# Nanobody side chains at the surface of S100 calcium binding protein V2

The target is S100 calcium binding protein V2 from Cyprinoidei.

Target sequence: MATQYSELEKAINTLVTNFHGASPDNRPTLKVDEFKNLLSSQLPTLVKSDNFGEVLKQMGVKDGEGISFKHFWSLIQNLATTQHGLLSQEKLSKCTCLLL

Starting nanobody, numbered sequentially along the chain: QVQLQESGGGLVQAGGSLRLSCAVSGSSFTEVKEGWYRQAPGKQREFVASINSNGILYYRDSVKGRFTISRDNAKNTVYLQMNSLKPEDTAVYYCNAYVLYLLGGIVLENYWGQGTQVTVSS

Predicted complex (target, then binder):
Amino acid sequence: MATQYSELEKAINTLVTNFHGASPDNRPTLKVDEFKNLLSSQLPTLVKSDNFGEVLKQMGVKDGEGISFKHFWSLIQNLATTQHGLLSQEKLSKCTCLLL
Amino acid sequence: QVQLQESGGGLVQAGGSLRLSCAVSGSSFTEVKEGWYRQAPGKQREFVASINSNGILYYRDSVKGRFTISRDNAKNTVYLQMNSLKPEDTAVYYCNAYVLYLLGGIVLENYWGQGTQVTVSS
């Protein structure tokens, strides 16, 4: 019997699949260039490449550290929270500084 | 749950070509990446090429420009076109599928074929 996933479950599946598909082999972490390529190909409107080093620092990635799924999720979390906050600020709310 | 069957190996002269095929079967999984690895006698298995769910292609440096990975989604088959073959390409070639299951939790699994021998004579 085939398992049917909801749209939210499919969205989570897509995040996991895209992260782990961004490396040539099946390592659990990404190199910096692999992660940059993932962002540029799959999140081009939400993440701009000019300040990529600051993005890594804000995600908590230390120098020389491979990028884990937890790091990627922190970026996704920040993007979603920022987008939601912008919608809530239509009523002349104070501008919130974006982490990205 | 996932079964992989390679075909297309054989003996070929240096400079020649071979096309490997890998039929992928099974259900209830999402493919993250499919690819080819190889192992020569007495050596560790090494990465050759892969293609991810977005169609992004990856190659080992030593095969770039000579090998091409592709996928036919209608046939659930991954191909490795190997051109300009060299004796150092001699190895058993293994198909790999890296898959995601969401049943009972998130599980990432590797599946391997039985391997197909490629021999390049000088």

Structures and binding changes alike come from a computer model's assessment of each variant, not from measurement.

## The target's H20 and the loop that follows

The first design made the change Y98I in the nanobody's CDR3, and predicted binding was weaker. Y98 had rested against target H20, in a helix, and N26, in the loop beyond it. With isoleucine, the model could not place the nanobody reliably. A short, branched side chain probably cannot span those residues as a flat aromatic ring does. The starting sequence remained the reference, the best design so far.

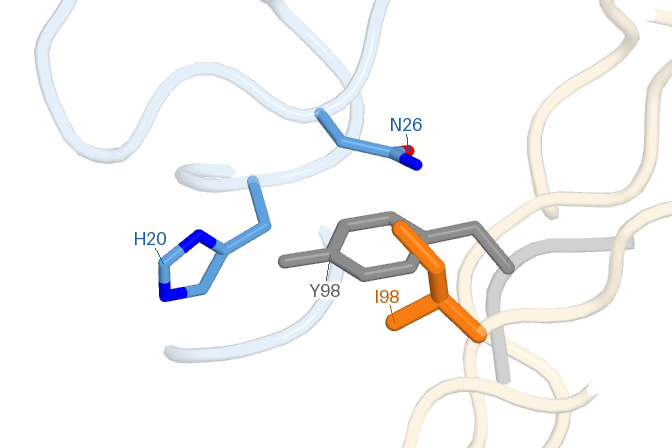
Y98I beside target H20 and N26, with the old side chain in gray, the new one in orange and target residues in blue. Dashes in these pictures mark polar contacts in a single prediction; a bond that most other predictions lack is treated as absent in the text.

Next came S28G in CDR1 with Y58F in CDR2, and the modelled interaction got stronger. S28 had no consistent target contact, while G28 just brushed target A2 and Y5. Losing the hydroxyl at 58 removed hydrogen bonds to the backbone of target G21 and A22, but the ring stayed against A22, S23 and P24. Binder K33 also stopped packing against P24. Those hydrogen bonds were evidently dispensable here, though neither change can be credited alone. Both entered the reference.

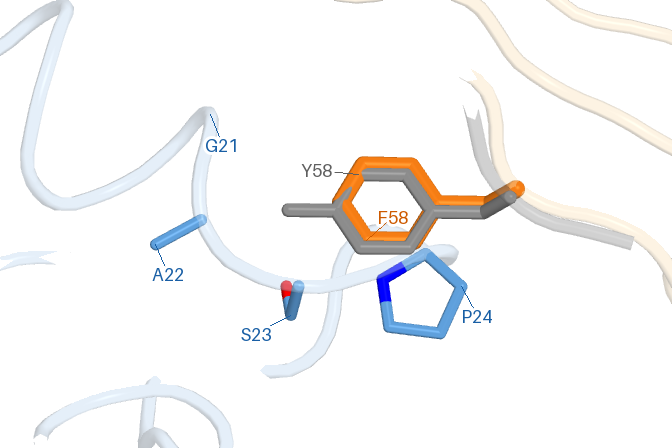
Y58F with target G21, A22, S23 and P24.

## CDR3 and CDR1 along the target helix

Pairing L102M with L103E in CDR3 brought a predicted gain. L102 had lain against target Y5, E9 and N13; methionine kept these and also reached I12. Its longer, flexible, nonpolar side chain may follow the helix surface more closely. E103 gave up leucine's contact with target T3 and found no lasting partner, plausibly leaving its charge in water. The two contributions were not separated, and both changes were carried forward.

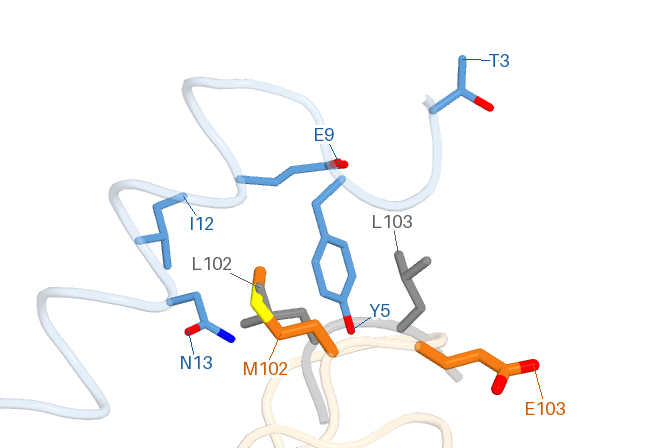
L102M and L103E with target T3, Y5, E9, I12 and N13.

With V32A in CDR1, predicted binding was reduced. Valine had touched both T17 and H20 on the target, whereas alanine reached only T17. Binder T30 shifted its packing from target N13 to T17, binder L100 also met T17, and binder K33 lost its hydrogen bond to target N26. Valine's extra bulk seems to fill the space beside H20 and may steady its neighbours, so it stayed.

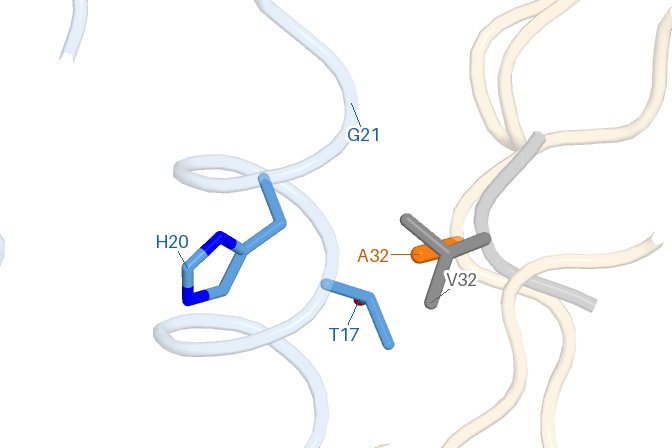
V32A with target T17, H20 and G21.

The CDR3 changes Y101L and E103L weakened the modelled interaction and were dropped. Neither position held a persistent target contact before or after. Elsewhere, binder T30 lost its hydrogen bond and packing with target N13, and M102 lost target I12, although L100 gained target T17. The effect was presumably indirect, perhaps through the shape of CDR3.

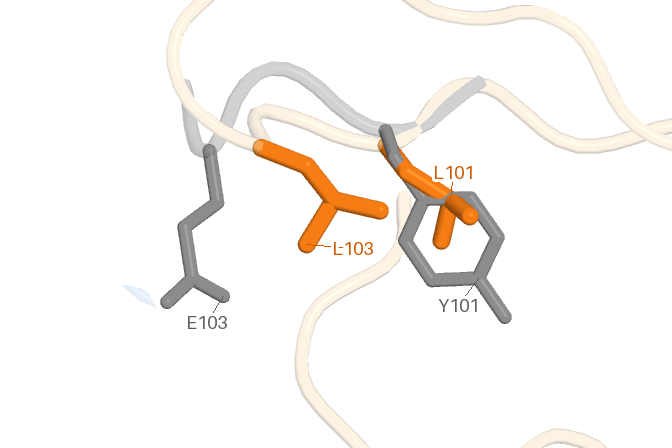
Y101L and E103L, with no target residue close enough to be drawn.

## Around target H20, P24 and N26

Combining V32L with Y98N made predicted binding much weaker. The original side chains had both leaned on target H20, with V32 also against T17 and Y98 against N26. The variant had no trustworthy bound structure. Leucine may have crowded one spot while asparagine underfilled the other, but either could account for the result. The reference was unchanged.

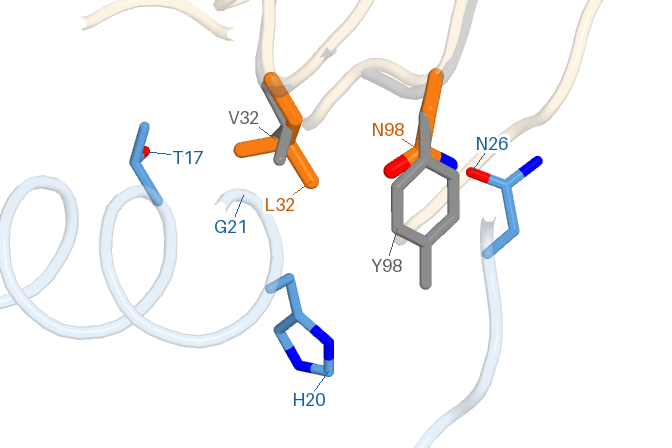
V32L and Y98N with target T17, H20, G21 and N26.

K33R in CDR1, together with Y98W, gave a large predicted loss and was set aside. K33 had hydrogen-bonded to the target backbone at H20, S23 and D25, and to the side chains of S23 and N26. No dependable arrangement emerged for the variant. Lysine's compact charged tip suits a cluster of oxygen atoms, where arginine's broad end may not fit. Tryptophan could equally have been too big for tyrosine's place against H20 and N26.

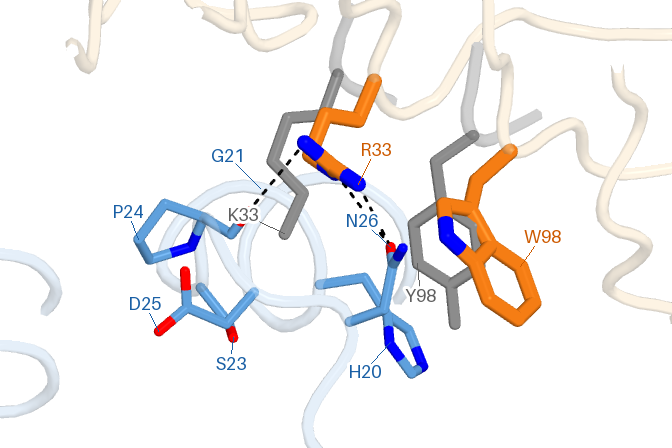
K33R and Y98W with target H20, G21, S23, P24, D25 and N26.

On its own, Y98D sharply reduced predicted binding. The model no longer settled on a binding position, so aspartate's contacts are unknown. It removes the ring that covered target H20 and N26 and would bring a negative charge near target D25. As with isoleucine, lost shape is a likely cause, perhaps made worse here by charge. Tyrosine was retained.

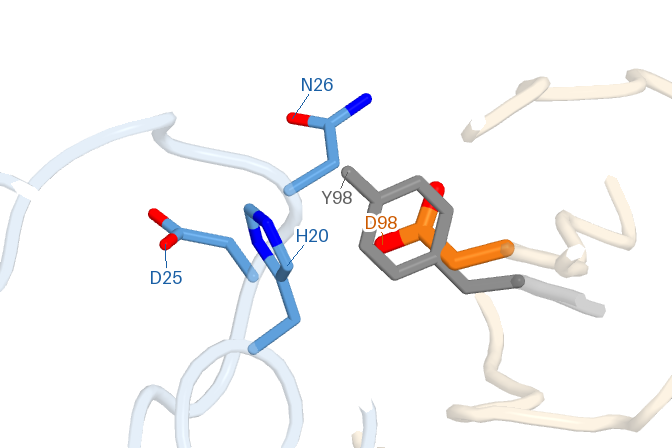
Y98D with target H20, D25 and N26.

The design carrying F58H and L108V also had far weaker predicted binding and was discarded. In the reference, F58 covered target A22, S23 and P24, while L108 in CDR3 lay on target V16 and H20. The variant's placement was too uncertain to read. Histidine is more polar than phenylalanine and valine is shorter than leucine, so either could have compromised a nonpolar contact.

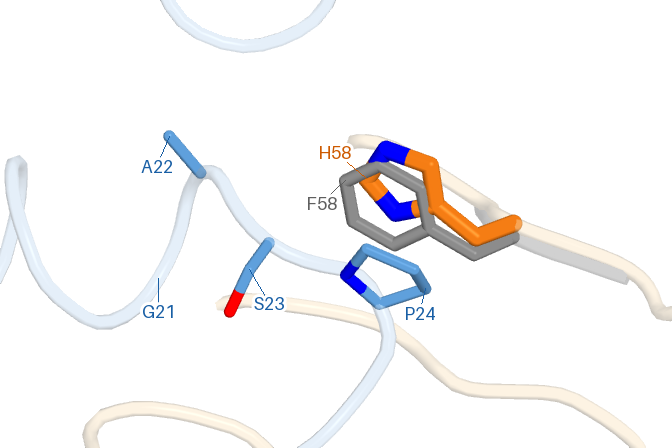
F58H with target G21, A22, S23 and P24.

After T30S and K33N, both in CDR1, the modelled interaction was much weaker, and neither was kept. T30 had both hydrogen-bonded to target N13 and nestled against it. Serine keeps the hydroxyl but lacks the methyl group, while asparagine lacks the reach and charge that K33 brought to the target loop. Without a reliable complex, these remain possible explanations that cannot be told apart.

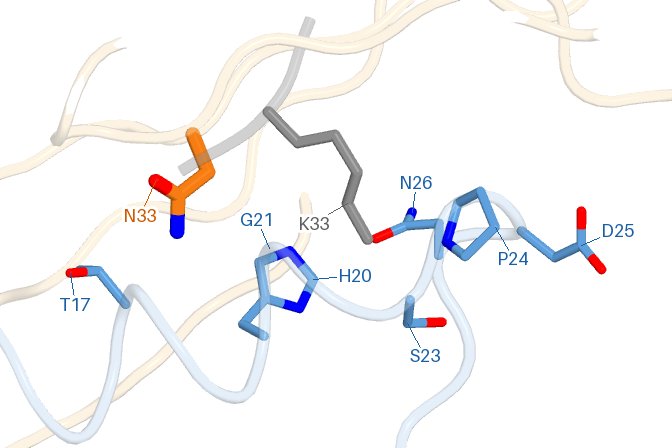
K33N with target T17, H20, G21, S23, P24, D25 and N26.

## The helix face and the proline patch

Introducing L100P and M102L into CDR3 led to a predicted loss. L100 had sat against target N13 and V16, but proline only grazed N13 and T17. Leucine at 102 kept only Y5 from methionine's contacts with target Y5, E9, I12 and N13. Binder F29 picked up target Y5 and N13, while T30 lost its hold on N13. Leucine had reached further in an earlier design, so proline's rigid backbone may have repositioned the loop. The reference stood.

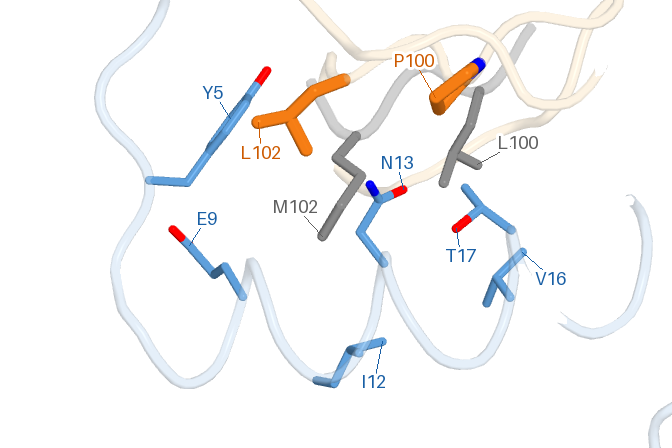
L100P and M102L with target Y5, E9, I12, N13, V16 and T17.

Predicted binding fell steeply with V32S and F58G, which were not adopted. The model offered no convincing complex. Serine put a small polar group where valine had met target T17 and H20, and glycine removed the whole side chain that had covered A22, S23 and P24. The loss probably reflects missing nonpolar surface at one or both sites.

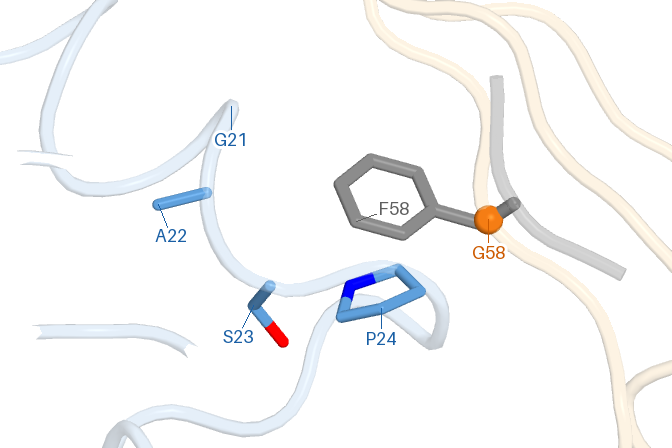
F58G with target G21, A22, S23 and P24.

For F58Y combined with Y98R, predicted binding was weaker, leaving the reference in place. Tyrosine at 58 restored the hydrogen bonds to the backbone of target G21 and A22 and packed against S23 and P24, though no longer against A22. R98 touched target N26 but missed H20, and binder K33 lost its hydrogen bond to N26. The regained bonds did not yield a net benefit, although the pairing hides each change's share.

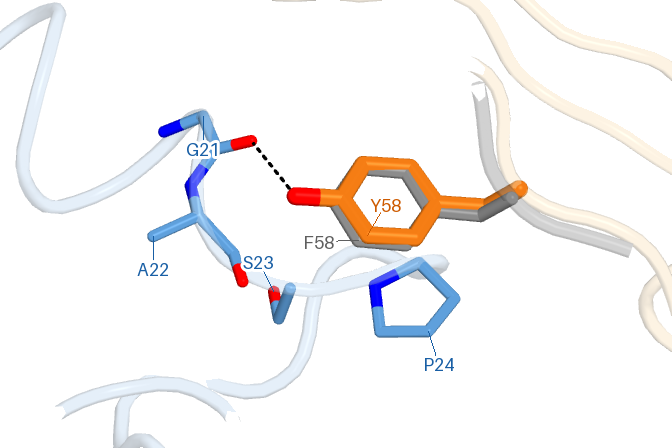
F58Y with target G21, A22, S23 and P24.

F58W with M102K produced a large predicted loss, and this design also went no further. Its bound position could not be established. Tryptophan may be too large for phenylalanine's seat on target A22, S23 and P24. Lysine resembles methionine in length and might seem a match for target E9, but it would carry a charge into a site that also includes the target's Y5 ring and nonpolar I12.

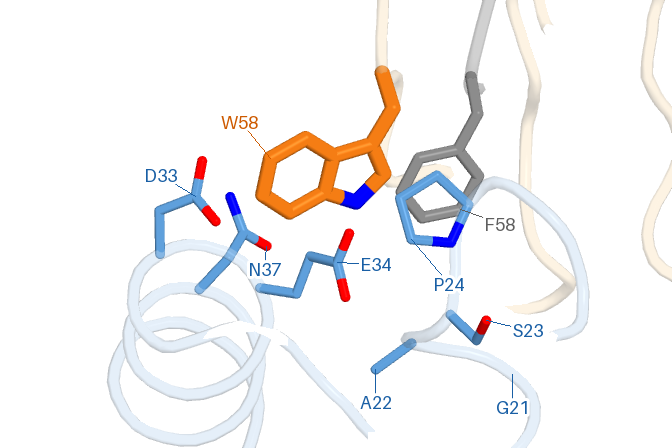
F58W with target G21, A22, S23, P24, D33, E34 and N37.

## CDR1 and CDR3 from target Y5 to N26

The single CDR1 change E31L improved predicted binding. Both glutamate and leucine made only glancing contact with target T17, so the contacts do not explain the result. Removing a charge at the rim of the interface or altering the loop's preferred shape might have contributed. This design became the reference.

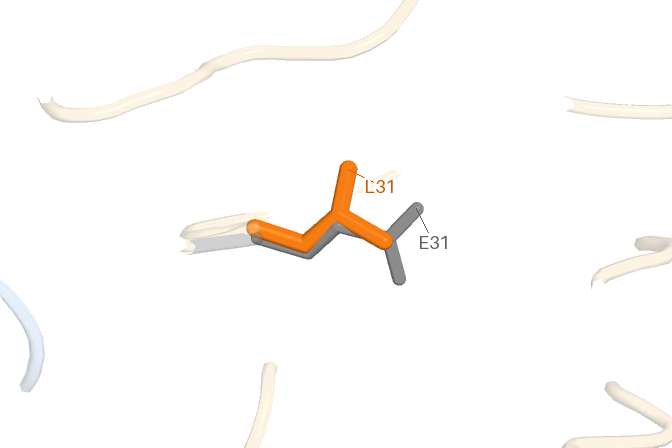
E31L, with no target residue close enough to be drawn.

When V32Q was paired with Y98N, the modelled interaction got much weaker. Q32 packed against target T17 and hydrogen-bonded to its backbone, but left H20. N98 still touched target H20 and N26 and added a hydrogen bond to H20. Meanwhile, binder T30 lost its bond to target N13, and K33 lost its bonds to target S23 and the D25 backbone. The new polar contacts apparently came at the expense of established ones, and the pair was dropped.

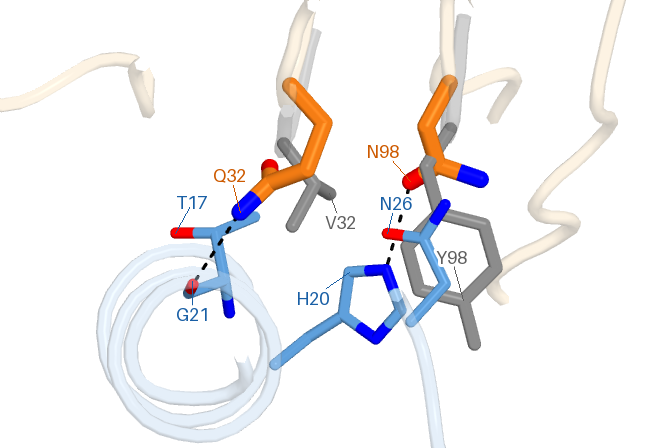
V32Q and Y98N with target T17, H20, G21 and N26.

M102E alone greatly reduced predicted binding. In this reference, methionine lay against target Y5, E9 and N13. Glutamate kept Y5 but otherwise moved to T3, packing and hydrogen-bonding there, and binder T30 lost its bond to target N13. Binder K33 gained packing against target N26. Repulsion from target E9 plausibly pushed the new acid off the helix, so this site appears to suit an uncharged side chain. Methionine stayed.

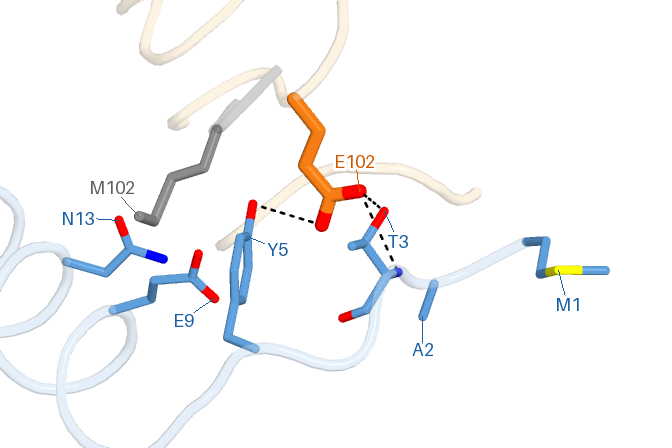
M102E with target M1, A2, T3, Y5, E9 and N13.

## CDR2 against the target loop

Predicted binding was far weaker with F58R, and phenylalanine was kept. The model could not dock this variant with confidence. A flexible, charged side chain is probably a poor substitute for a flat ring lying across target A22, S23 and P24, a patch with no charged side chain to pair with.

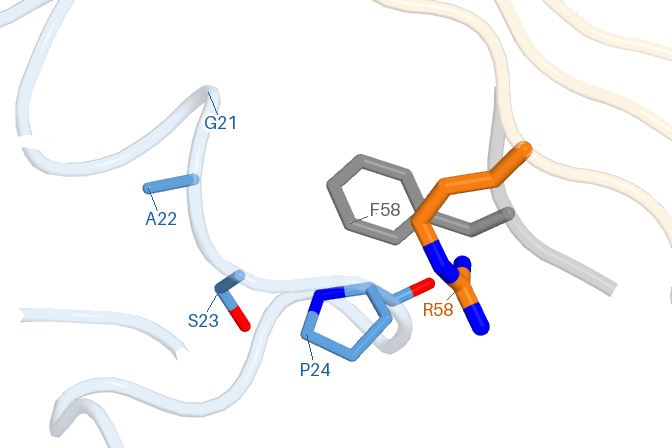
F58R with target G21, A22, S23 and P24.

Making S53G and F58L together in CDR2 caused a large predicted loss. S53 had only skimmed target T17, whereas F58 had covered A22, S23 and P24, and the variant yielded no reliable structure. Leucine is nonpolar but lacks an aromatic face to lay against proline. Glycine could also have loosened the loop, so the cause remains shared or unresolved. Neither change was kept.

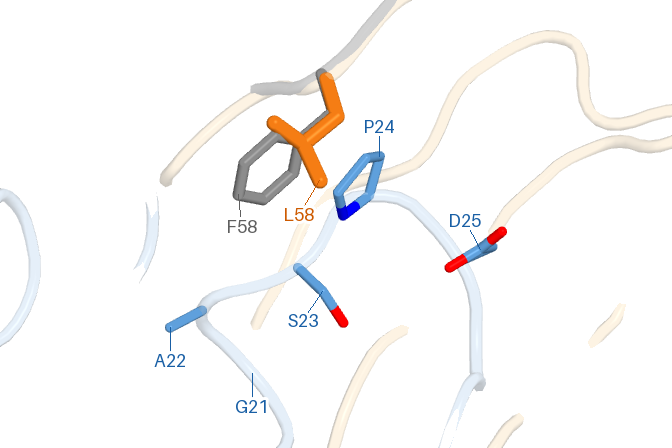
F58L, with the variant laid onto the earlier design's pose, beside target G21, A22, S23, P24 and D25.

## The interface as a whole

The best design overall carried S28G, E31L, Y58F, L102M and L103E. Its predicted binding was much stronger than the starting nanobody's, and its modelled interface was moderately confident.

Final sequence: QVQLQESGGGLVQAGGSLRLSCAVSGSGFTLVKEGWYRQAPGKQREFVASINSNGILFYRDSVKGRFTISRDNAKNTVYLQMNSLKPEDTAVYYCNAYVLYMEGGIVLENYWGQGTQVTVSS

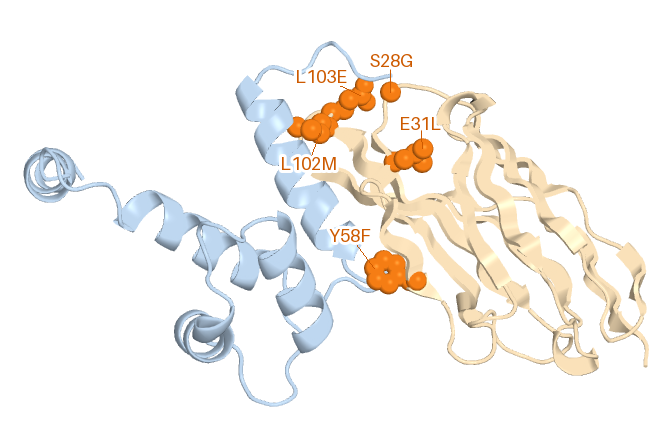
The whole final complex, with the target in pale blue, the binder in pale orange and side chains that differ from the start as orange spheres.

At the target loop, the predictions favor lysine at binder position 33, hydrogen-bonding to H20, S23, D25 and N26, and a phenylalanine-sized ring at 58 across A22, S23 and P24. Lysine's replacements were tried only in pairs, so the case for it rests largely on its contacts. Several untested binder residues complete this region: F47 and S50 at target P24, N52 at G21, N54 at N18, and N96 and N110 at N26.

Around target H20, they favor tyrosine at binder position 98, valine at 32 and, less certainly, leucine at 108. Along the helix, they favor uncharged side chains: T30 hydrogen-bonding to target N13, L100 and I106 against V16, and methionine at 102 across Y5, E9 and N13. At the margins, leucine at 31 was preferred to glutamate, while G28 and E103 were carried in with partners.

The predictions argue against shrinking binder V32, giving up the rings at 58 or 98, and placing an acid at 102 beside target E9. They also caution against trading close packing for new hydrogen bonds, since every design that added one had weaker predicted binding.